Mutations in an antibody Fv designed against a CGGC domain-containing protein

The target was a CGGC domain-containing protein from Archaeoglobaceae, possibly one domain of it: MVKALIICCEKIRDRVCIGCERCLTAARERLGNFEKFDKVDIVGILGCGGCPGFVIPRLKLYKKWIEGFDDFDVVFIGNCIKAATSMGGCPMNLDKLVETVKNFTNKEVIVGTHPW

The starting Fv, with VH and VL each numbered sequentially, was: VH: EVQLVESGGGLVQPGGSLRLSCAASGFTVSKSKMNWVRQAPGKGLEWVGEIKNFMNGSTTHYAESVKGRFTISRDDSKNSLYLQMNSLKTEDTAVYYCARESKFYYYSSGSKYLVDPWGQGTTVTVSS VL: DIVMTQTPLSLSVTPGQPASISCKSSQSLHDLYFGILLNWVLQKPGQSPQRLIYEASYRDSGVPDRFSGSGSGTDFTLKISRVEAEDVGVYYCMQSLSHLTFGQGTKLEIK

Co-folded model of the target and the binder:
Amino acid sequence: MVKALIICCEKIRDRVCIGCERCLTAARERLGNFEKFDKVDIVGILGCGGCPGFVIPRLKLYKKWIEGFDDFDVVFIGNCIKAATSMGGCPMNLDKLVETVKNFTNKEVIVGTHPW
Amino acid sequence: EVQLVESGGGLVQPGGSLRLSCAASGFTVSKSKMNWVRQAPGKGLEWVGEIKNFMNGSTTHYAESVKGRFTISRDDSKNSLYLQMNSLKTEDTAVYYCARESKFYYYSSGSKYLVDPWGQGTTVTVSS
Amino acid sequence: DIVMTQTPLSLSVTPGQPASISCKSSQSLHDLYFGILLNWVLQKPGQSPQRLIYEASYRDSGVPDRFSGSGSGTDFTLKISRVEAEDVGVYYCMQSLSHLTFGQGTKLEIK
């Protein structure tokens, strides 16, 4: 059982996609980047905080909120953040975001959730 | 490590049949879109067909030049992909490759990235 | 079908000199979720194809940094900053937005 936290783009979530359905389906069916895990439990889906991105403050709030219960093992950066940073005008640098989240959480960070 | 190994090529007369196999390791074939691609001697790469992952109904699509003659199938228990080629023509002479197709890659600090490899290919020669 | 057009079809380069290959697609290769679905593939003599560049500009693991990809929309370029003897082969651009289609290939030779 792997506990996964997903970070999504607030500008794209529920505007181009709906309900994070593809992310949740990919996790449940172990598709795409979830395939390497035996079983996946999504413990949270965090918004990026809007442009220019406030992911670290959101992660701090999340860790304070859970108070050590159901802590995550891995962080997924959703396809929507990849889209926003490459083509959607988001000023975040995706490679620096991955490094920053890795350094802050000391967890594996994986870009991409659903393969369709 | 993701690997694809084709087999089953050979010499066959026009009008004959041949079945190619593609053994996959390091990933689950049914969870991926898989392609057959061929290369005639001295020519470029040509798409032959695809089979979609099980979430997309495992539907198949074919190049017009092979439609009705070639059939792609998958055996999930053997983690293998097949290309059944019937009514073979001399223009089907080629090296045949299988390839996985994914649309994203993952980053992990110090971890491997997910690659869409090609197999080594298997040669089909159709001549009298 | 998405048509991919490569230029030049043949390139003869002195070792150590740069090389540039152009690829044009008949429609945009941008996908909102998956980025730019343009790949560069190298087939060395006697070998199967192997991917060099994905998403127009990202190098696969083990690909030397003298290879760089650029472009967006319908216009893409592969550059080799200093050509080496091991770079000989045929380079294809390949799109994966729909069913796979390939450029005609560019044969790179050493003068």
């Amino acid at each position: 059982m792997v506990k996964a936290l997903i970070i999504c783009c607030e500008k794209i979530r529920d505007r181009v996609c709906i309900g994070c359905e593809r992310c949740l389906t990919a996790a449940r069916e172990r598709l795409g980047n979830f395939e390497k895990f035996d079983k996946v439990d999504i413990v949270g889906i965090l918004g990026c905080g809007g442009c220019p991105g406030f992911v670290i403050p959101r992660l701090k709030l999340y860790k304070k909120w859970i108070e050590g219960f159901d802590d995550f093992d891995v962080v997924f950066i959703g396809n929507c953040i990849k889209a926003a940073t490459s083509m959607g005008g988001c000023p975040m640098n995706l490679d620096k975001l991955v490094e920053t989240v890795k350094n802050f959480t000391n967890k594996e960070v994986i870009v991409g959730t659903h393969p369709w | 490590e993701v690997q694809l190994v084709e087999s089953g090529g050979g010499l066959v007369q026009p009008g004959g049949s041949l079945r190619l196999s593609c053994a996959a390791s390091g990933f689950t074939v049914s969870k991926s879109k898989m392609n057959w691609v061929r290369q005639a001697p001295g020519k470029g790469l040509e798409w032959v067909g695809e089979i979609k992952n099980f979430m997309n109904g495992s539907t198949t699509h074919y190049a017009e030049s092979v439609k009705g003659r070639f059939t792609i199938s998958r055996d999930d228990s053997k983690n293998s992909l097949y290309l059944q080629m019937n009514s073979l023509k001399t223009e089907d002479t080629a090296v045949y490759y299988c390839a996985r197709e994914s649309k994203f890659y993952y980053y992990s600090s110090g971890s491997k990235y997910l690659v869409d490899p090609w197999g080594q290919g298997t040669t089909v020669t159709v001549s009298s | 079908d998405i048509v991919m057009t490569q230029t030049p079809l043949s390139l003869s380069v002195t070792p150590g000199q740069p090389a540039s290959i152009s690829c044009k697609s008949s429609q945009s290769l941008h996908d909102l979720y998956f980025g730019i679905l343009l790949n560069w593939v190298l087939q060395k003599p006697g070998q199967s194809p192997q991917r060099l560049i994905y998403e127009a500009s990202y190098r696969d693991s083990g690909v030397p940094d003298r290879f760089s990809g650029s472009g967006s929309g319908t216009d893409f370029t592969l550059k080799i900053s200093r050509v080496e003897a091991e770079d000989v082969g045929v380079y294809y651009c390949m799109q994966s937005l729909s069913h796979l289609t390939f450029g005609q290939g560019t044969k790179l030779e050493i003068k």

All structures and binding outcomes described here were predicted by computation, and none came from an experiment.

Variant 1. With VH F104Y and VL F34I, affinity for the target was estimated to be lower than that of the parent, the starting design. VH F104 in CDR-H3 had lain against target G32, N33, G112, H114 and P115, and VL F34 in CDR-L1 against target P115 and W116. The variant could not be placed reliably on the target, so its contacts were unknown. Losing an aromatic ring beside proline and tryptophan may have been costly, but that effect could not be separated from the added hydroxyl at VH 104. Neither mutation was kept.

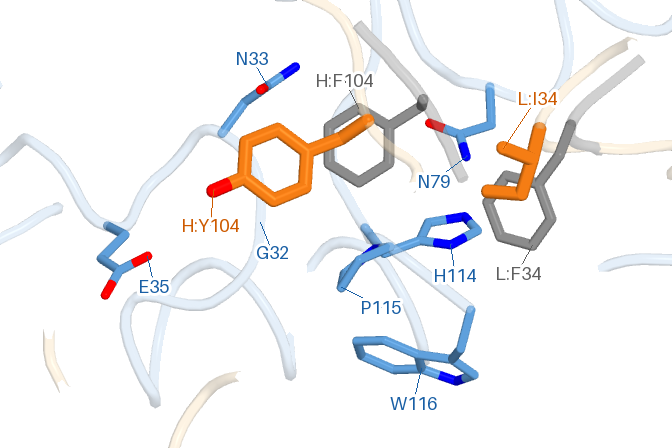
VH F104Y and VL F34I near target N33, H114, P115 and W116, with old side chains in gray, new ones in orange and target residues in blue. The close-ups each come from a single predicted structure, whose polar contacts are dashed; the description keeps to bonds found in a majority of the models.

Variant 2. Relative to the parent, VH Y106F with VL Y33L seemed to disfavor complex formation in the model. VH Y106 in CDR-H3 had touched target V111, while VL Y33 in CDR-L1 had rested against target V16, N79 and C80. Again no dependable binding arrangement emerged. Leucine may have filled the space less well than a flat ring, although the lost VH hydroxyl could also have mattered. The starting design remained the parent.

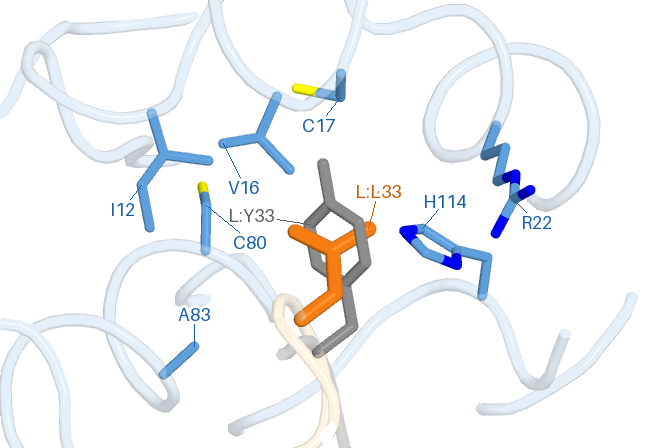
VL Y33L, shown with target I12, V16, C80, A83 and H114.

Variant 3. The VH F104W mutation was predicted to be neutral for binding. The larger ring gave up the phenylalanine's contacts around target N33 and P115 and met target K82 and V111 instead. One patch of contact may simply have made up for the other. The mutation was not carried forward.

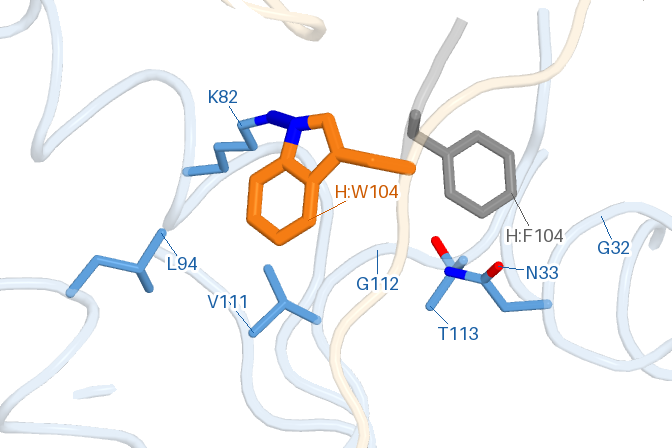
VH F104W among target G32, N33, K82, V111 and G112.

Variant 4. According to the prediction, the VL Y33F variant bound the target better than the parent. The ring stayed against target N79 and C80, and in this model it met I12 and H114 in place of V16. Phenylalanine is tyrosine without the hydroxyl, a group that is costly to bury unless it finds a hydrogen-bond partner. Its removal probably let the ring settle more comfortably into this partly nonpolar site. The variant became the parent.

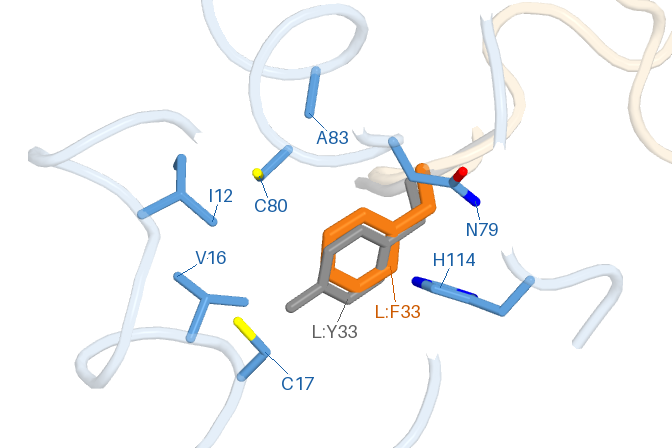
VL Y33F beside target I12, V16, N79, C80 and H114.

Variant 5. For VH F104V, the computed verdict was probably no change in binding. In the parent, F104 lay against target N33, H114 and P115, whereas the short valine made no lasting contact. Together with the tryptophan result, this suggested that the ring contributed little, since a side chain can touch a target without doing much to hold it. The parent kept F104.

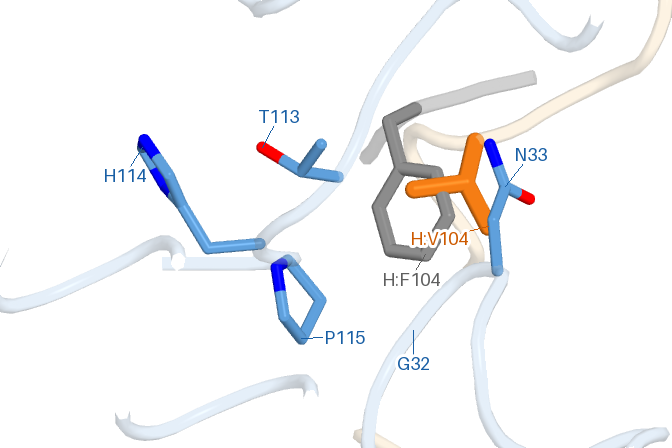
VH F104V, shown with target N33, H114 and P115.

Variant 6. Once the binder acquired VH N56Q, the complex was expected to be more stable than the parent's. The asparagine in CDR-H2 had only grazed target W116, but glutamine rested against it. The neighbors gained contacts too, VH F54 with target E29 and VH M55 with target T25. Glutamine carries the same amide on a chain one methylene longer, and that reach plausibly helped seat the loop against the tryptophan. This variant became the parent.

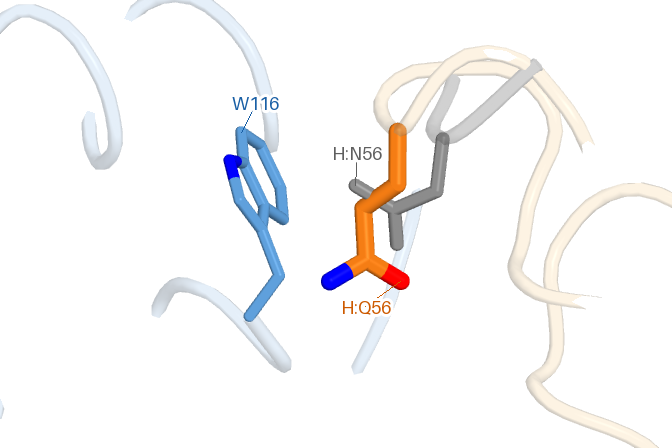
VH N56Q next to target W116.

Variant 7. The affinity of the variant carrying VH M55V and VL H99Y was estimated to be higher than that of the parent. Valine in CDR-H2 preserved the methionine's contacts with target T25 and L31 and added W116. VL 99, in CDR-L3, made no persistent contact as either histidine or tyrosine. Elsewhere, VH N53 came against target L31, and VL L32 lost contact with target M87. A compact, branched side chain has less flexibility to lose on binding than methionine, which made valine the likelier contributor, but neither mutation was tested alone. Both passed into the new parent.

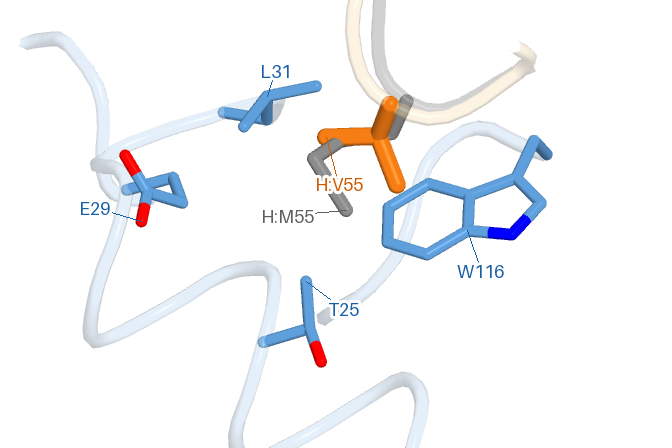
VH M55V among target T25, E29, L31 and W116.

Variant 8. Compared with the parent, VH N53Y appeared in the prediction to disfavor complex formation. This CDR-H2 asparagine had lain against target L31, and tyrosine exchanged that contact for P115 and W116. An aromatic ring often pairs well with such residues, but here it may have been too bulky for a surface that other binder side chains already occupied. The mutation was dropped.

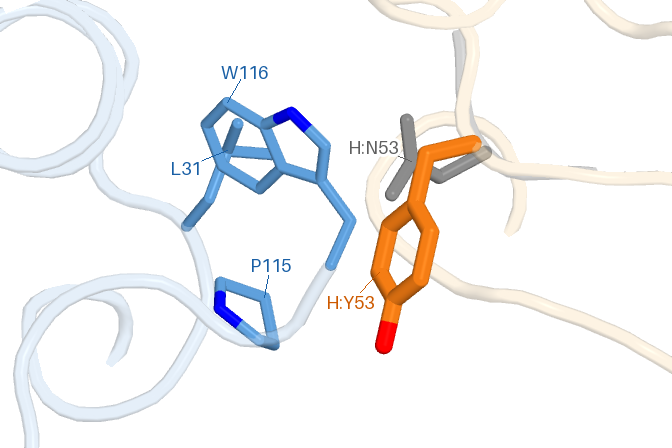
VH N53Y near target L31, P115 and W116.

Variant 9. The VH V55I mutation was computed to be neutral for binding. Isoleucine retained the valine's contacts with target T25, L31 and W116 and also reached E29. Both side chains are nonpolar and branched at the beta carbon, and the site apparently had room for the extra carbon without rewarding it. Valine stayed in the parent.

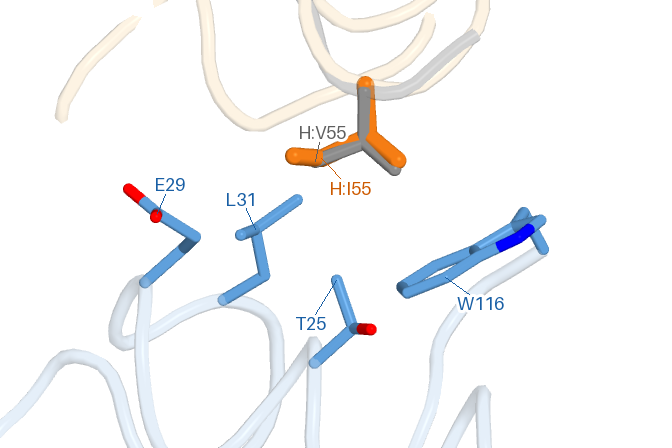
VH V55I, shown with target T25, E29, L31 and W116.

Variant 10. By the prediction, the variant with VH Y107H and VH S108Y bound no differently from the parent. The original CDR-H3 residues had only brushed the target stretch from E108 to I110. H107 formed hydrogen bonds with target K36 and E108 and lay against E108 and I110. Y108 met target V98, E99, K102 and V109, and its backbone formed a hydrogen bond with that of V109. These added contacts did not explain the outcome, though the cost of stripping water from polar groups may have offset them. Neither mutation was retained.

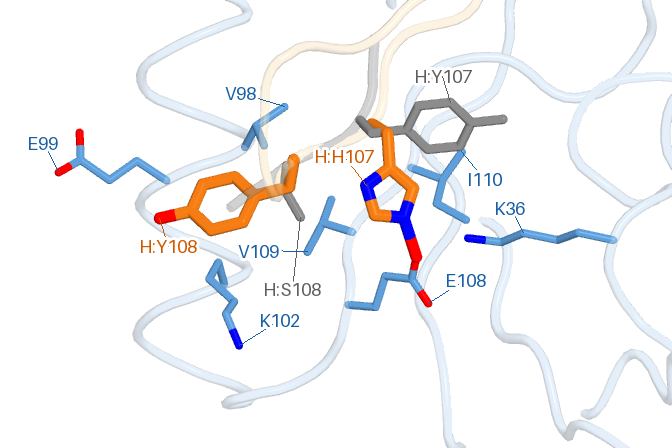
VH Y107H and VH S108Y alongside target K36, V98, K102, E108, V109 and I110.

Variant 11. For VH Y105H, the model indicated a probable draw with the parent. The CDR-H3 tyrosine had made glancing contact with target N33 and V111, and histidine merely skimmed V111. With neither ring much engaged, there was presumably little to gain or lose. The parent was unchanged.

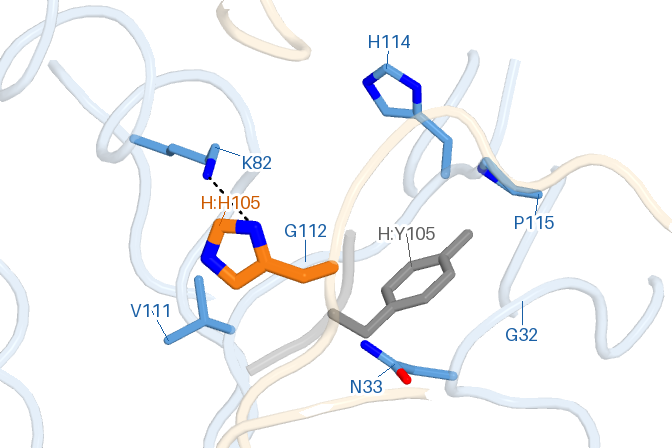
VH Y105H near target N33, K82, V111 and G112.

Variant 12. With VH Y107T in the binder, the complex was expected to be as stable as before. Threonine replaced the tyrosine's faint contacts along target E108, V109 and I110 with closer packing against I110. In addition, VH Y106 gained a hydrogen bond to target D95, and VH S108 came against target K102. As in variant 10, closer contact from this part of CDR-H3 brought no predicted benefit, and the mutation was set aside.

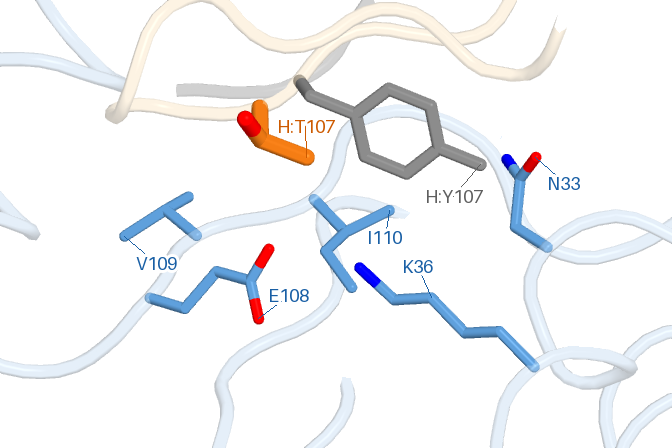
VH Y107T beside target E108, V109 and I110.

Variant 13. With VH F27N and VH N53L, estimated affinity fell below that of the parent. VH 27, in CDR-H1, only grazed target E35 before and after. Leucine at VH 53 lost the asparagine's contact with target L31 and scarcely reached P115. VH V55 also parted from target T25, although VH Y105 gained a backbone hydrogen bond with target N33. The result echoed variant 8 and suggested that N53 helped position CDR-H2, but removing F27 could also have disturbed the antibody's own packing. Both mutations were discarded.

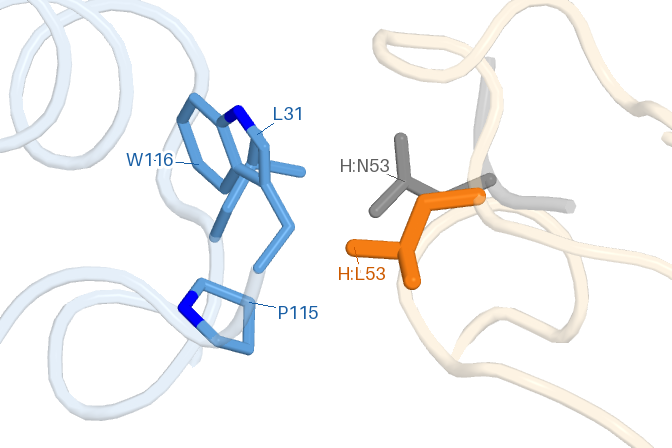
VH N53L, shown with target L31, P115 and W116.

Variant 14. Relative to the parent, VH F27L with VH Y106F seemed to disfavor the modelled complex. VH 27 remained in marginal contact with target E35, and VH 106, which had brushed target I110 and V111, now brushed only V111. The clearer losses lay in the other chain, where VL L32 left target A83 and VL F33 left target I12 and V16. The mutations may therefore have shifted how the Fv sat on the target. Y106F had also been present in variant 2, but its own effect was never isolated. The parent was retained.

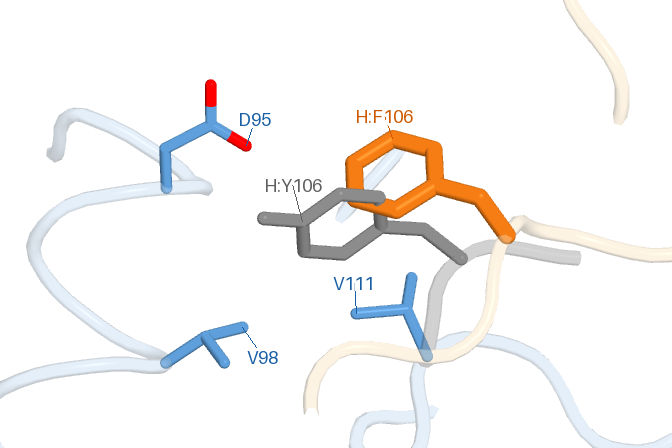
VH Y106F near target D95, V98 and V111.

Variant 15. The VL L32Y mutation was predicted to neither help nor hurt binding. Leucine in CDR-L1 had rested against target V16 and A83, and tyrosine kept both while extending to I12 and M87. This nonpolar patch evidently accepted a larger side chain, though the wider contact gave no clear advantage. The mutation was not adopted.

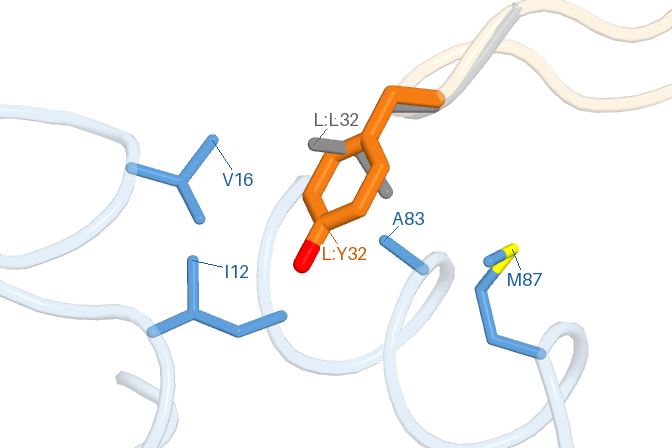
VL L32Y among target I12, V16, A83 and M87.

The best design overall was variant 7, which carried VH M55V, VH N56Q, VL Y33F and VL H99Y. It was predicted to bind far better than the starting design, and its interface was modelled with moderate confidence. Its sequence was: VH: EVQLVESGGGLVQPGGSLRLSCAASGFTVSKSKMNWVRQAPGKGLEWVGEIKNFVQGSTTHYAESVKGRFTISRDDSKNSLYLQMNSLKTEDTAVYYCARESKFYYYSSGSKYLVDPWGQGTTVTVSS VL: DIVMTQTPLSLSVTPGQPASISCKSSQSLHDLFFGILLNWVLQKPGQSPQRLIYEASYRDSGVPDRFSGSGSGTDFTLKISRVEAEDVGVYYCMQSLSYLTFGQGTKLEIK

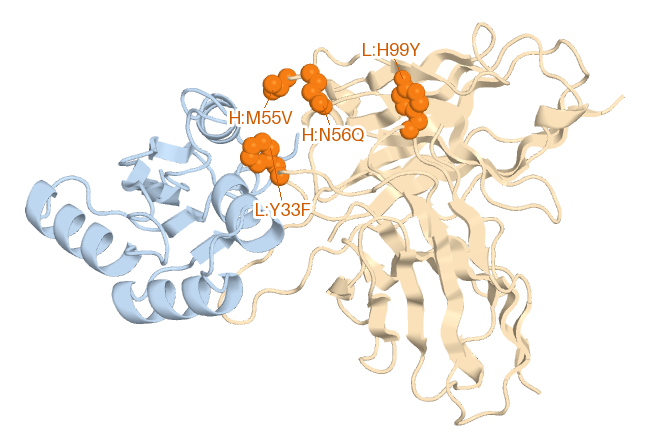
The whole final complex, with the target in pale blue, the binder in pale orange and the side chains that differ from the start as orange spheres.

Taken together, the predictions favored a binder that held this target mainly through nonpolar packing by CDR-H2 and CDR-L1. In CDR-H2, they favored glutamine over asparagine at VH 56 to reach target W116, and valine or isoleucine served equally at VH 55 against target T25, L31 and W116. The small asparagine at VH 53 was preferred, lying with VH F54 against target L31. In CDR-L1, they favored a ring without a hydroxyl at VL 33, against target I12, V16, N79 and C80, while VL 32 accepted leucine or tyrosine. The best design also kept VL F34 against target H114, P115 and W116. Its other contacts were never tested by mutation: hydrogen bonds from VH T28 to target E35 and from VH K31 to the backbone of target E29 and R30, packing of VL H30 against target M87, and a salt bridge between VL E55 and target K82.

The predictions argued against tyrosine at VH 53. Less certainly, because these mutations came in pairs, they also disfavored leucine there, aliphatic replacements for the rings at VL 33 and 34, and changes to VH F27 or Y106. None of the mutations from VH 104 to 108 improved predicted binding, even those that added contacts, so the models favored a close fit in CDR-H2 and CDR-L1 over a larger CDR-H3 footprint.